The target is KTSC domain-containing protein from Flavobacterium sp.:
MKIFYTLLLLFLISNNSYSQNNCDQLPYSFSSYNEALKLVGNAKFSFVDYLNTSKSTVIQGAKYYSCDNKSGFMIIGVNNQRYIHQGVPINVWNNFKTAGSFGSFYNIYIKNNYQLSLK

The starting binder is a nanobody, numbered sequentially along its chain:
DVQLVESGGGSVQAGGSLRLSCAASGKLSRIFAMGWFRQAPGKEREGVAAGIAYYDITYYADSVKGRFTVSLDNAENTVYLQMNSLKPEDTALYYCAAVERPGWRYLKPEVYDYWGQGTQVTVSS

In silico complex, binder last:
Amino acid sequence: MKIFYTLLLLFLISNNSYSQNNCDQLPYSFSSYNEALKLVGNAKFSFVDYLNTSKSTVIQGAKYYSCDNKSGFMIIGVNNQRYIHQGVPINVWNNFKTAGSFGSFYNIYIKNNYQLSLK
Amino acid sequence: DVQLVESGGGSVQAGGSLRLSCAASGKLSRIFAMGWFRQAPGKEREGVAAGIAYYDITYYADSVKGRFTVSLDNAENTVYLQMNSLKPEDTALYYCAAVERPGWRYLKPEVYDYWGQGTQVTVSS
Repeated sequence: MKIFYTLLLLFLISNNSYSQNNCDQLPYSFSSYNEALKLVGNAKFSFVDYLNTSKSTVIQGAKYYSCDNKSGFMIIGVNNQRYIHQGVPINVWNNFKTAGSFGSFYNIYIKNNYQLSLK
Repeated sequence: DVQLVESGGGSVQAGGSLRLSCAASGKLSRIFAMGWFRQAPGKEREGVAAGIAYYDITYYADSVKGRFTVSLDNAENTVYLQMNSLKPEDTALYYCAAVERPGWRYLKPEVYDYWGQGTQVTVSS
């Protein structure tokens, strides 16, 4: 009798570990930068990517979070401060990863173009 | 004040084609995205297609993929919807929408700040 229950448990355990995303539950605007950092940083996204910034003294890591592989949030470290951007097109993120200067690319193409919307 | 004006709606037989256009005018800064929504009688307004300005990134509802094409003329702040292989279930009031800030999930109406008054599309069997 115990053998039949063990086989049923194995079938149940194998289901649906990665089928749910909660990035669809994020608000479309935020009350503060700290709220946005916490909510985005803790939400589940279908696509998460990293920029290795070991060659930069100014840019101290960047992480991209997308629900659809088309646009997303970016959390970036700049001079020991964390910043969050929204609505960053995936093309901009991919070009950022291959930039010759992460600092220059950020300042020209991201910093003032993809600012978080606050309420 | 931003105004959106749709045009190109009308009546066609099933299998036909229509091209919608929508221009944004007025006090504008930068358009980040434009899109098309539709509402049939007794149904919720739904996203149809949208495009991110300047990056050739588009979104489509599953029900219109392969039949509809959205395109943006960024210089004219104008969005187009080419609708091919039209079906009776495509019958709806079609709305243009635009947003002047970076957003996400551009097939959701909550993303958009500005809306047109709509243009009727009727597809007869």

Every structure and every ranking described here was computed, and none was measured in a laboratory.

## Step 1: Arg30 and Arg105

Glutamine in place of Arg30, in CDR1, was combined with histidine in place of Arg105, in CDR3. The pair ranked far worse than the parent sequence, which was kept. Arg30 had hydrogen-bonded to the target's Asn113, and Gln30 held no steady contact. Arg105 had packed on the target's Asp24 and hydrogen-bonded to its backbone. His105 still packed on Asp24, and also on Tyr28, but lost the hydrogen bond. Arginine's firm positive charge probably suits acidic Asp24 better than histidine does, though the two changes cannot be separated.

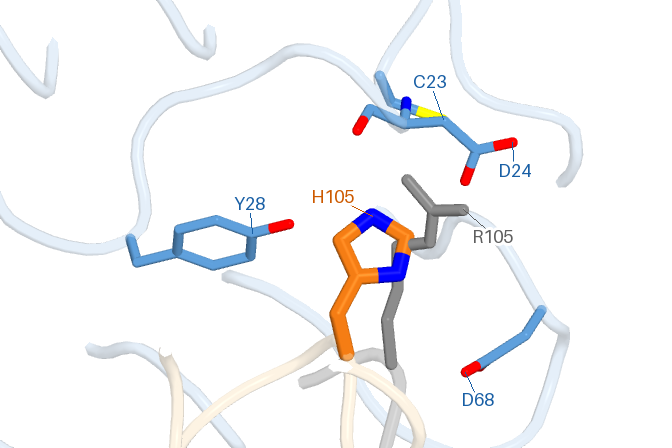
Close-up of histidine (orange) in place of Arg105 (gray), with the target's Cys23, Asp24, Tyr28 and Asp68 in blue. In every panel, a dashed line is a polar contact in that particular model; some don't hold up in repeat predictions, and the text doesn't count them.

## Step 2: Pro102 and Glu110

Next came tyrosine in place of Pro102 and aspartate in place of Glu110, both in CDR3. Predicted affinity fell sharply, and the parent sequence stood. Pro102 had packed on the target's Gln86, Gly87 and Tyr114, while its backbone hydrogen-bonded to Gln86. Glu110 had packed on Tyr28. With both residues changed, the model gave no reliable placement, so their new contacts are unknown. Tyrosine is much bulkier than proline and may not fit the same space, but the shorter acid at 110 could also have contributed.

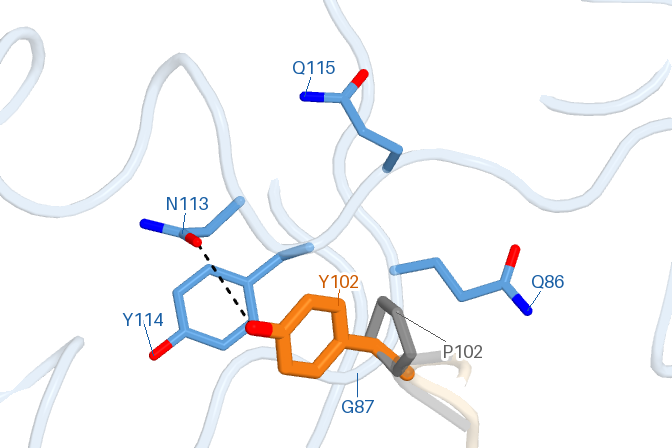
Close-up of tyrosine in place of Pro102, with the target's Gln86, Gly87, Asn113, Tyr114 and Gln115.

## Step 3: Phe32 and Glu110

This step put alanine in place of Phe32, in CDR1, and valine in place of Glu110. The double change ranked better and became the new parent sequence. Phe32 had packed on the target's Asn113 and Tyr114, contacts that Ala32 gave up. Val110 still packed on Tyr28, as Glu110 had. Elsewhere, the backbone of Gly103 gained a hydrogen bond to Ser71, while Tyr59 lost its own bond to that residue. A nonpolar valine probably sits more comfortably against an aromatic ring than a charged glutamate, but the contacts do not show which change helped.

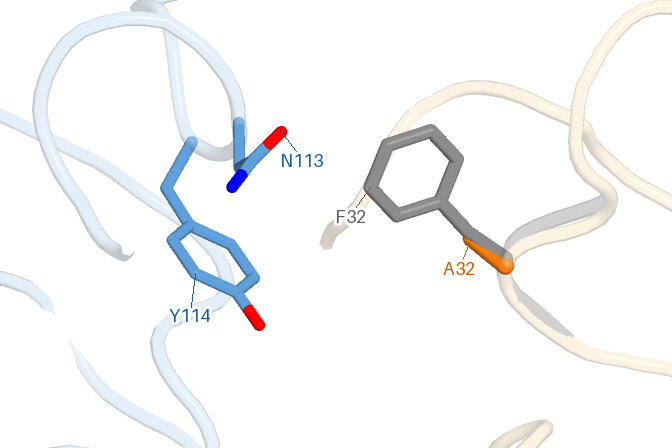
Close-up of alanine in place of Phe32, with the target's Asn113 and Tyr114.

## Step 4: Ala32 and Ile57

Tyrosine in place of Ala32 was joined by leucine in place of Ile57, in CDR2. Predicted affinity increased again, and both changes were carried forward. Where Ala32 had no steady partner, Tyr32 packed on the target's Asn113 and Tyr114 and hydrogen-bonded to the backbone of Asn113. Leu57 kept the contacts of Ile57 with Lys70 and Pro89 and added Ile90. Arg30 also gained hydrogen bonds to Asn113 and Tyr114, and Tyr59 now packed on Asp68. Tyrosine offers both a ring and a polar hydroxyl, which plausibly suits this mixed patch, though Leu57 may deserve part of the gain.

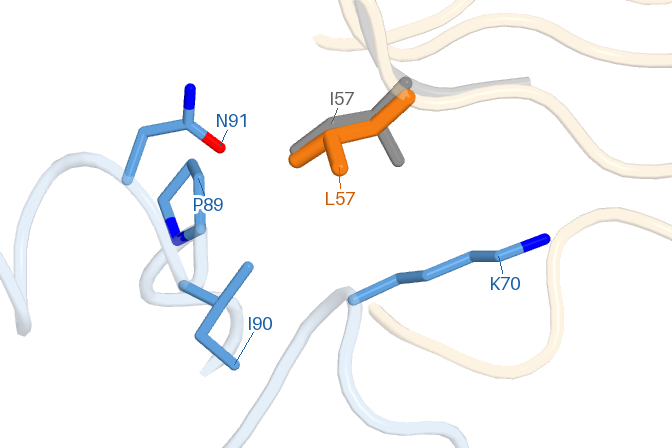
Close-up of leucine in place of Ile57, with the target's Lys70, Pro89, Ile90 and Asn91.

## Step 5: Tyr59 and Arg101

Phenylalanine replaced Tyr59, in CDR2, and lysine replaced Arg101, in CDR3. This version ranked far worse, leaving the parent sequence in place. Phe59 still packed on the target's Asp68 and Lys70 but lost the hydrogen bond to Asp68, as expected for a ring without its hydroxyl. Position 101 was marginal throughout, grazing Ser117 before and Tyr28 after. In CDR1, Arg30 lost its hydrogen bonds to Asn113 and Tyr114, and Tyr32 lost its bond to the Asn113 backbone. Tyr55 gained one to Tyr114. The missing hydroxyl is a likely part of the cause, not a proven one.

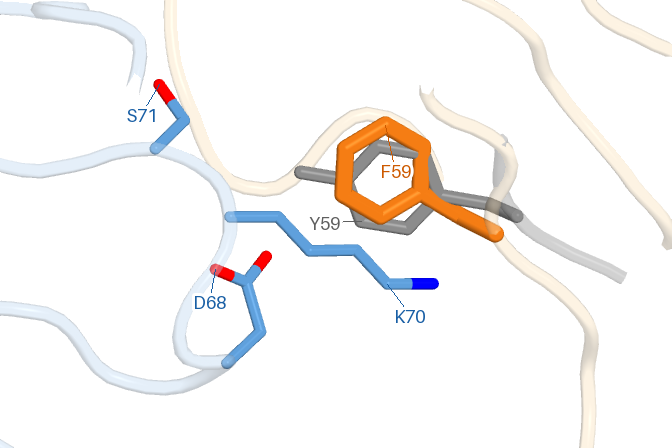
Close-up of phenylalanine in place of Tyr59, with the target's Asp68, Lys70 and Ser71.

## Step 6: Leu57 and Arg105

Here phenylalanine took the place of Leu57, and tyrosine the place of Arg105. The result was a large drop in predicted affinity, and neither change was kept. Leu57 had packed on the target's Lys70, Pro89 and Ile90. Arg105 had packed on Asp24 and Tyr28, with hydrogen bonds to Tyr28 and to the backbone of Asp24. The variant's modelled pose was too uncertain to say what replaced these contacts. Tyrosine carries no positive charge to set against Asp24, which may explain some of the loss.

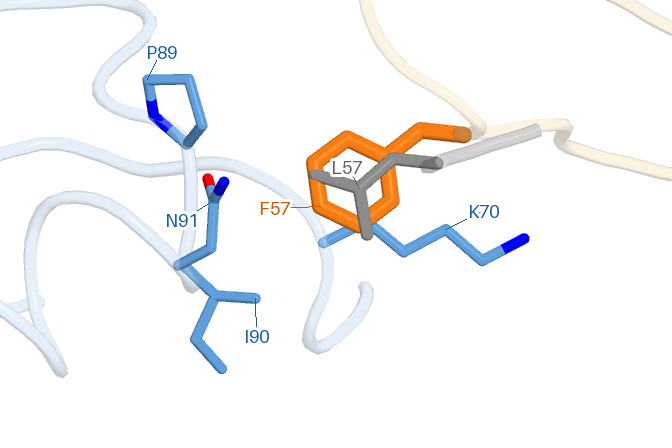
Close-up of phenylalanine in place of Leu57, with the target's Lys70, Pro89, Ile90 and Asn91.

## Step 7: Tyr55 and Leu57

Two CDR2 changes were paired: lysine in place of Tyr55 and isoleucine in place of Leu57. Together they ranked far worse, and the parent sequence was retained. Tyr55 had packed on the target's Pro89, Asn91 and Val92, beside the area covered by Leu57. No dependable pose emerged for the variant. Exchanging an aromatic ring for a charged, flexible chain probably costs nonpolar contact with Pro89 and Val92, although the isoleucine came along with it.

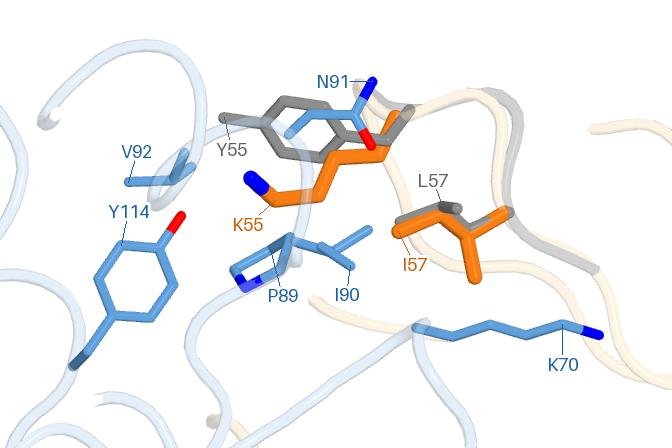
Close-up of lysine in place of Tyr55 and isoleucine in place of Leu57, laid onto the earlier design's pose, with the target's Lys70, Pro89, Ile90, Asn91, Val92 and Tyr114.

## Step 8: Leu57 and Val111

Isoleucine in place of Leu57 was tried again, now with leucine in place of Val111, in CDR3. The pair ranked worse, though not by the wide margin of the previous step, and was set aside. Ile57 kept its packing on the target's Lys70 and Pro89 but exchanged Ile90 for Asn91. Leu111 packed on Tyr28 just as Val111 had. The lost contact between two nonpolar side chains, at 57 and Ile90, is a reasonable explanation, but position 111 is not cleared.

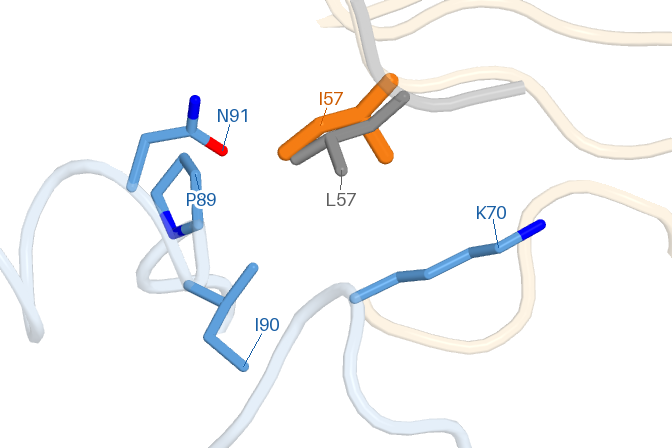
Close-up of isoleucine in place of Leu57, with the target's Lys70, Pro89, Ile90 and Asn91.

## Step 9: Val99 and Gly103

Threonine in place of Val99 and leucine in place of Gly103 both fell in CDR3. The combination ranked better and became the parent sequence. Position 99 had no steady target contact before or after. At 103, the backbone hydrogen bond to the target's Ser71 was retained, and the new leucine side chain packed on Tyr28. Arg105 formed a salt bridge with Asp24 while giving up its packing on Tyr28. Ile52 now packed on Lys70, and Leu57 reached Asn91. Glycine has no side chain to offer Tyr28, so the added nonpolar surface probably helped, with any share from Thr99 unresolved.

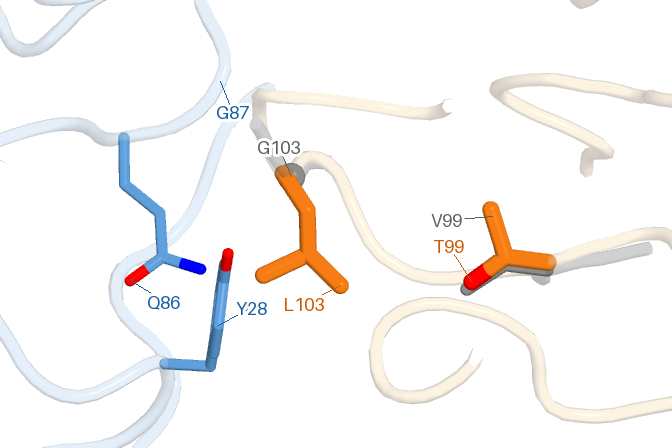
Close-up of leucine in place of Gly103 and threonine in place of Val99, with the target's Tyr28, Gln86 and Gly87.

## Step 10: Leu57 and Thr58

Serine replaced Leu57 and tryptophan replaced its neighbor Thr58. Predicted affinity decreased greatly, so the parent sequence went on unchanged. Leu57 had packed on the target's Lys70, Pro89, Ile90 and Asn91, and the backbone of Thr58 had hydrogen-bonded to Lys70. The computed complex was too unsettled to show what became of either. Small, polar serine offers little nonpolar surface for Pro89 and Ile90, a likely handicap, while the bulk of tryptophan next door may have added to it.

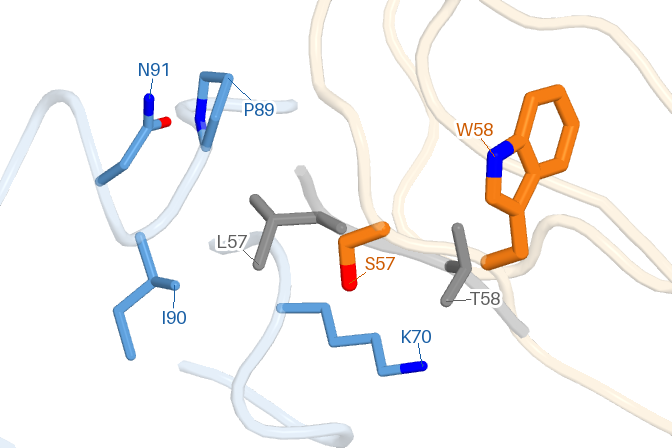
Close-up of serine in place of Leu57 and tryptophan in place of Thr58, with the target's Lys70, Pro89, Ile90 and Asn91.

## Step 11: Tyr59 and Leu103

Glycine in place of Tyr59 was combined with proline in place of Leu103. The variant ranked worse, and the parent sequence remained. Tyr59 had hydrogen-bonded to the target's Asp68 and packed on Asp68 and Lys70; Gly59 had only a trace of contact with Lys70. Pro103 kept the backbone hydrogen bond to Ser71 but lost the packing on Tyr28. Nearby, Trp104 traded Pro27 and Tyr28 for Leu26 and Gly72, Arg105 packed on Tyr28, and Ile52 left Lys70. The simplest inference is that too much side chain was removed, at one position or both.

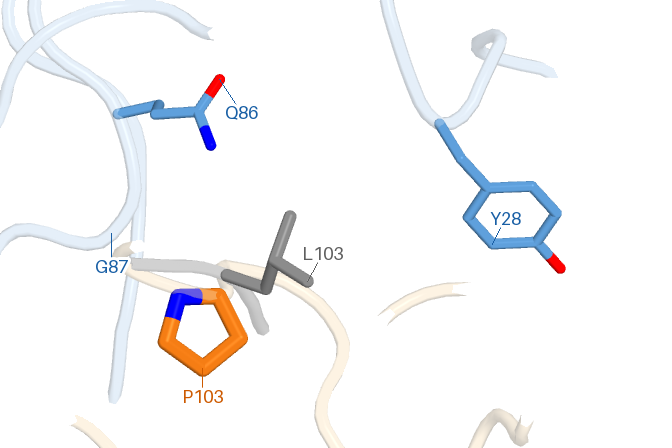
Close-up of proline in place of Leu103, with the target's Tyr28, Gln86 and Gly87.

## Step 12: Tyr59 and Val110

Tryptophan went in place of Tyr59, and alanine in place of Val110. This ranked far worse and was not adopted. Trp59 kept the hydrogen bond to the target's Asp68 and the packing on Lys70, losing only its packing on Asp68, and Ala110 still packed on Tyr28. Larger losses lay in CDR1: Arg30 dropped its hydrogen bonds to Asn113 and Tyr114, and Tyr32 its packing on Tyr114. Tyr55 gained a hydrogen bond to Tyr114, and Trp104 packed on Cys23 and Leu26. The larger tryptophan may have disturbed the fit, but the local contacts alone do not account for so big a drop.

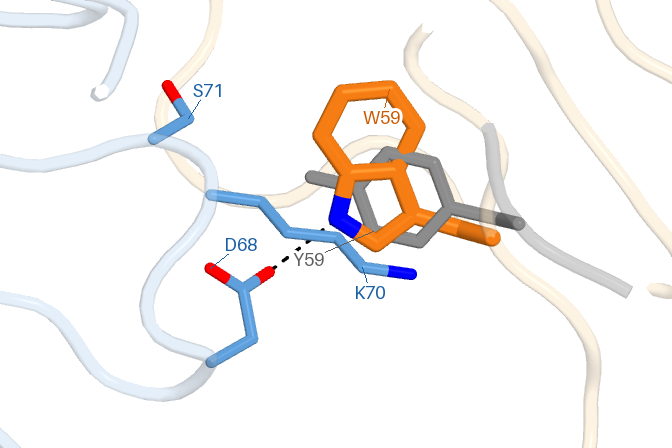
Close-up of tryptophan in place of Tyr59, with the target's Asp68, Lys70 and Ser71.

## Step 13: Tyr59 and Leu103

At the same two positions as step 11, arginine now replaced Tyr59 and phenylalanine replaced Leu103. Predicted affinity was much lower, and the parent sequence held. The contacts at stake were those of Tyr59 with the target's Asp68 and Lys70, and of Leu103 with Tyr28 and, through its backbone, Ser71. The model could not place the new side chains with any assurance. Arginine might be drawn to Asp68 but repelled by Lys70, and phenylalanine is larger than leucine; the data cannot say which mattered.

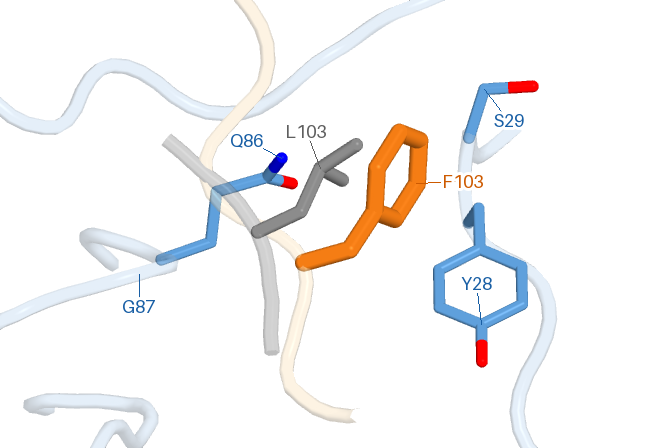
Close-up of phenylalanine in place of Leu103, laid onto the earlier design's pose, with the target's Tyr28, Ser29, Gln86 and Gly87.

## Step 14: Arg30 and Leu57

Threonine in place of Arg30 accompanied tyrosine in place of Leu57. The two ranked far worse than the parent sequence, which was kept. Arg30 had supplied hydrogen bonds to the target's Asn113 and Tyr114, and Leu57 its packing on Lys70, Pro89, Ile90 and Asn91. What followed is unclear, because the predicted arrangement was not trustworthy. Threonine is much shorter than arginine and probably cannot reach the same partners, while tyrosine brings extra size and polarity to a spot held by a compact nonpolar chain.

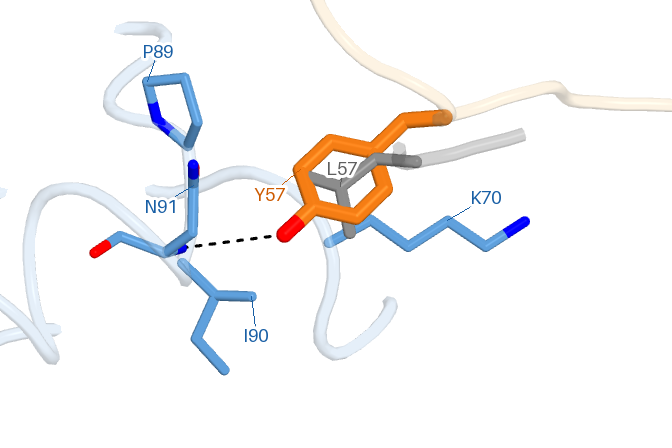
Close-up of tyrosine in place of Leu57, with the target's Lys70, Pro89, Ile90 and Asn91.

## Step 15: Ile52 and Tyr106

Two modest changes came together: valine in place of Ile52, in CDR2, and phenylalanine in place of Tyr106, in CDR3. Even so, the variant ranked far worse and was dropped. Ile52 had packed on the target's Lys70, and Tyr106 had lain at the margin of Ser71. No firm pose was obtained. Valine is slightly smaller than isoleucine, and phenylalanine lacks tyrosine's hydroxyl, yet the recorded contacts do not explain so large a fall.

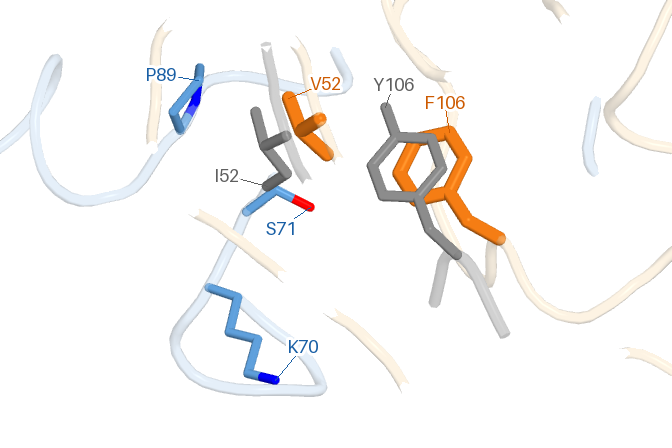
Close-up of valine in place of Ile52 and phenylalanine in place of Tyr106, with the target's Lys70, Ser71 and Pro89.

## Step 16: Leu57 and Leu103

Isoleucine in place of Leu57 was combined with glycine in place of Leu103. The pair ranked worse, and the parent sequence stayed as it was. Ile57 packed only on the target's Lys70, without the earlier contacts to Pro89, Ile90 and Asn91. Gly103 kept its backbone hydrogen bond to Ser71 but had no side chain to pack on Tyr28. Ile52 also lost Lys70. Reduced nonpolar contact at both changed positions fits the decline, without dividing it between them.

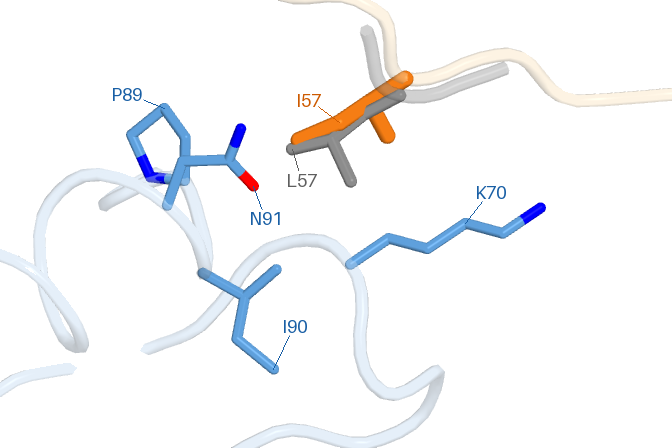
Close-up of isoleucine in place of Leu57, with the target's Lys70, Pro89, Ile90 and Asn91.

## Step 17: Leu57 and Lys108

Valine replaced Leu57, and phenylalanine replaced Lys108, in CDR3. Predicted affinity dropped steeply, and the parent sequence was preserved. Leu57 had its full set of contacts with the target's Lys70, Pro89, Ile90 and Asn91, whereas Lys108 had only brushed Tyr28. The variant's pose was left unresolved. Valine is shorter than leucine and may cover less of the nonpolar surface, but the effect of a new aromatic residue at 108 is unknown.

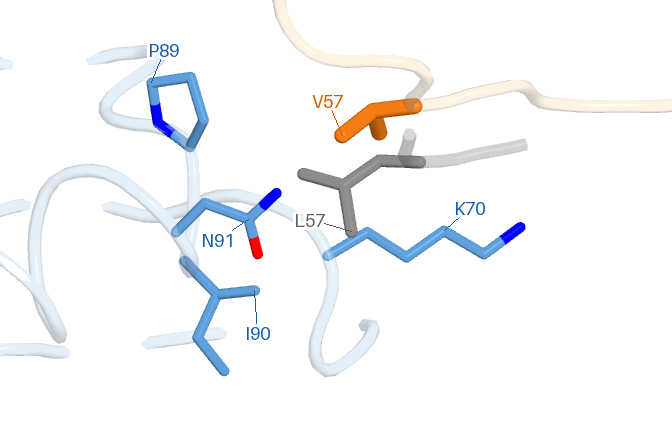
Close-up of valine in place of Leu57, with the target's Lys70, Pro89, Ile90 and Asn91.

## Step 18: Tyr55 and Arg105

Glutamine in place of Tyr55 was paired with tyrosine in place of Arg105. The double change ranked far worse, and the parent sequence was not replaced. Tyr55 had packed on the target's Pro89, Asn91 and Val92. Arg105 had formed a salt bridge with Asp24, packed on Asp68, and hydrogen-bonded to Asp68 through its backbone. The new contacts could not be modelled with confidence. Tyrosine cannot supply the charge for the salt bridge, and glutamine lacks an aromatic ring, so either loss may have counted.

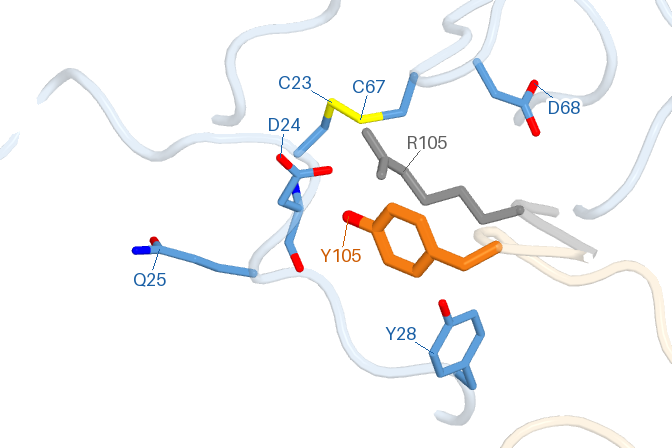
Close-up of tyrosine in place of Arg105, laid onto the earlier design's pose, with the target's Cys23, Asp24, Gln25, Tyr28, Cys67 and Asp68.

## The best design

The best design overall was the parent sequence established in step 9. It ranked far better than the starting binder and differs from it by Tyr32, Leu57, Thr99, Leu103 and Val110:
DVQLVESGGGSVQAGGSLRLSCAASGKLSRIYAMGWFRQAPGKEREGVAAGIAYYDLTYYADSVKGRFTVSLDNAENTVYLQMNSLKPEDTALYYCAATERPLWRYLKPVVYDYWGQGTQVTVSS

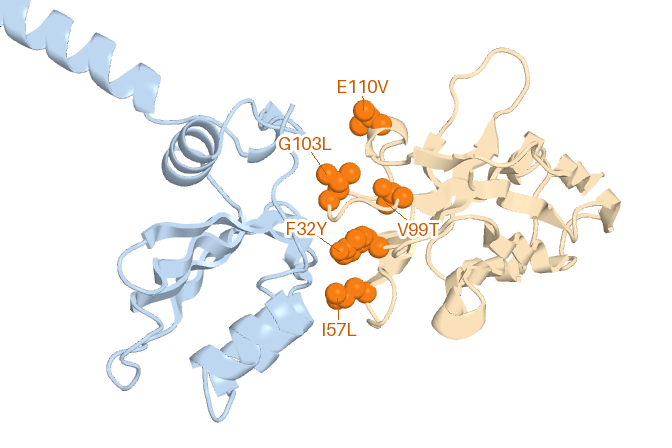
The whole final complex, with the target in pale blue, the binder in pale orange, and the side chains that differ from the start shown as orange spheres.

## What this target wants from a binder

The predictions favor leucine at 57, against Lys70, Pro89, Ile90 and Asn91. Isoleucine, valine, serine, phenylalanine and tyrosine all accompanied declines there, though always beside another change. Next to it, they favor an aromatic Tyr55 over lysine or glutamine, facing Pro89, Asn91 and Val92.

Tyr59 is best left alone: its ring and hydroxyl serve Lys70 and Asp68, and phenylalanine, tryptophan, arginine and glycine all came with losses. Arg105 answers acidic Asp24 with a positive charge, which histidine held less firmly and tyrosine lacks. Arg30 and Tyr32 serve the Asn113 and Tyr114 patch, where a long polar chain and a ring with a hydroxyl appear suitable.

Around Tyr28, the predictions favor nonpolar side chains of moderate size, with leucine at 103 and valine at 110. Pro102 and Trp104 fill out the CDR3 contact; tyrosine at 102 fared badly, and Trp104 was never changed.

What to avoid, then, is extra bulk at 57 or 102, lost charge at 105, and polar or charged replacements at 55 and 57. Because every step changed two residues, these are patterns across pairs, not proven effects of single positions.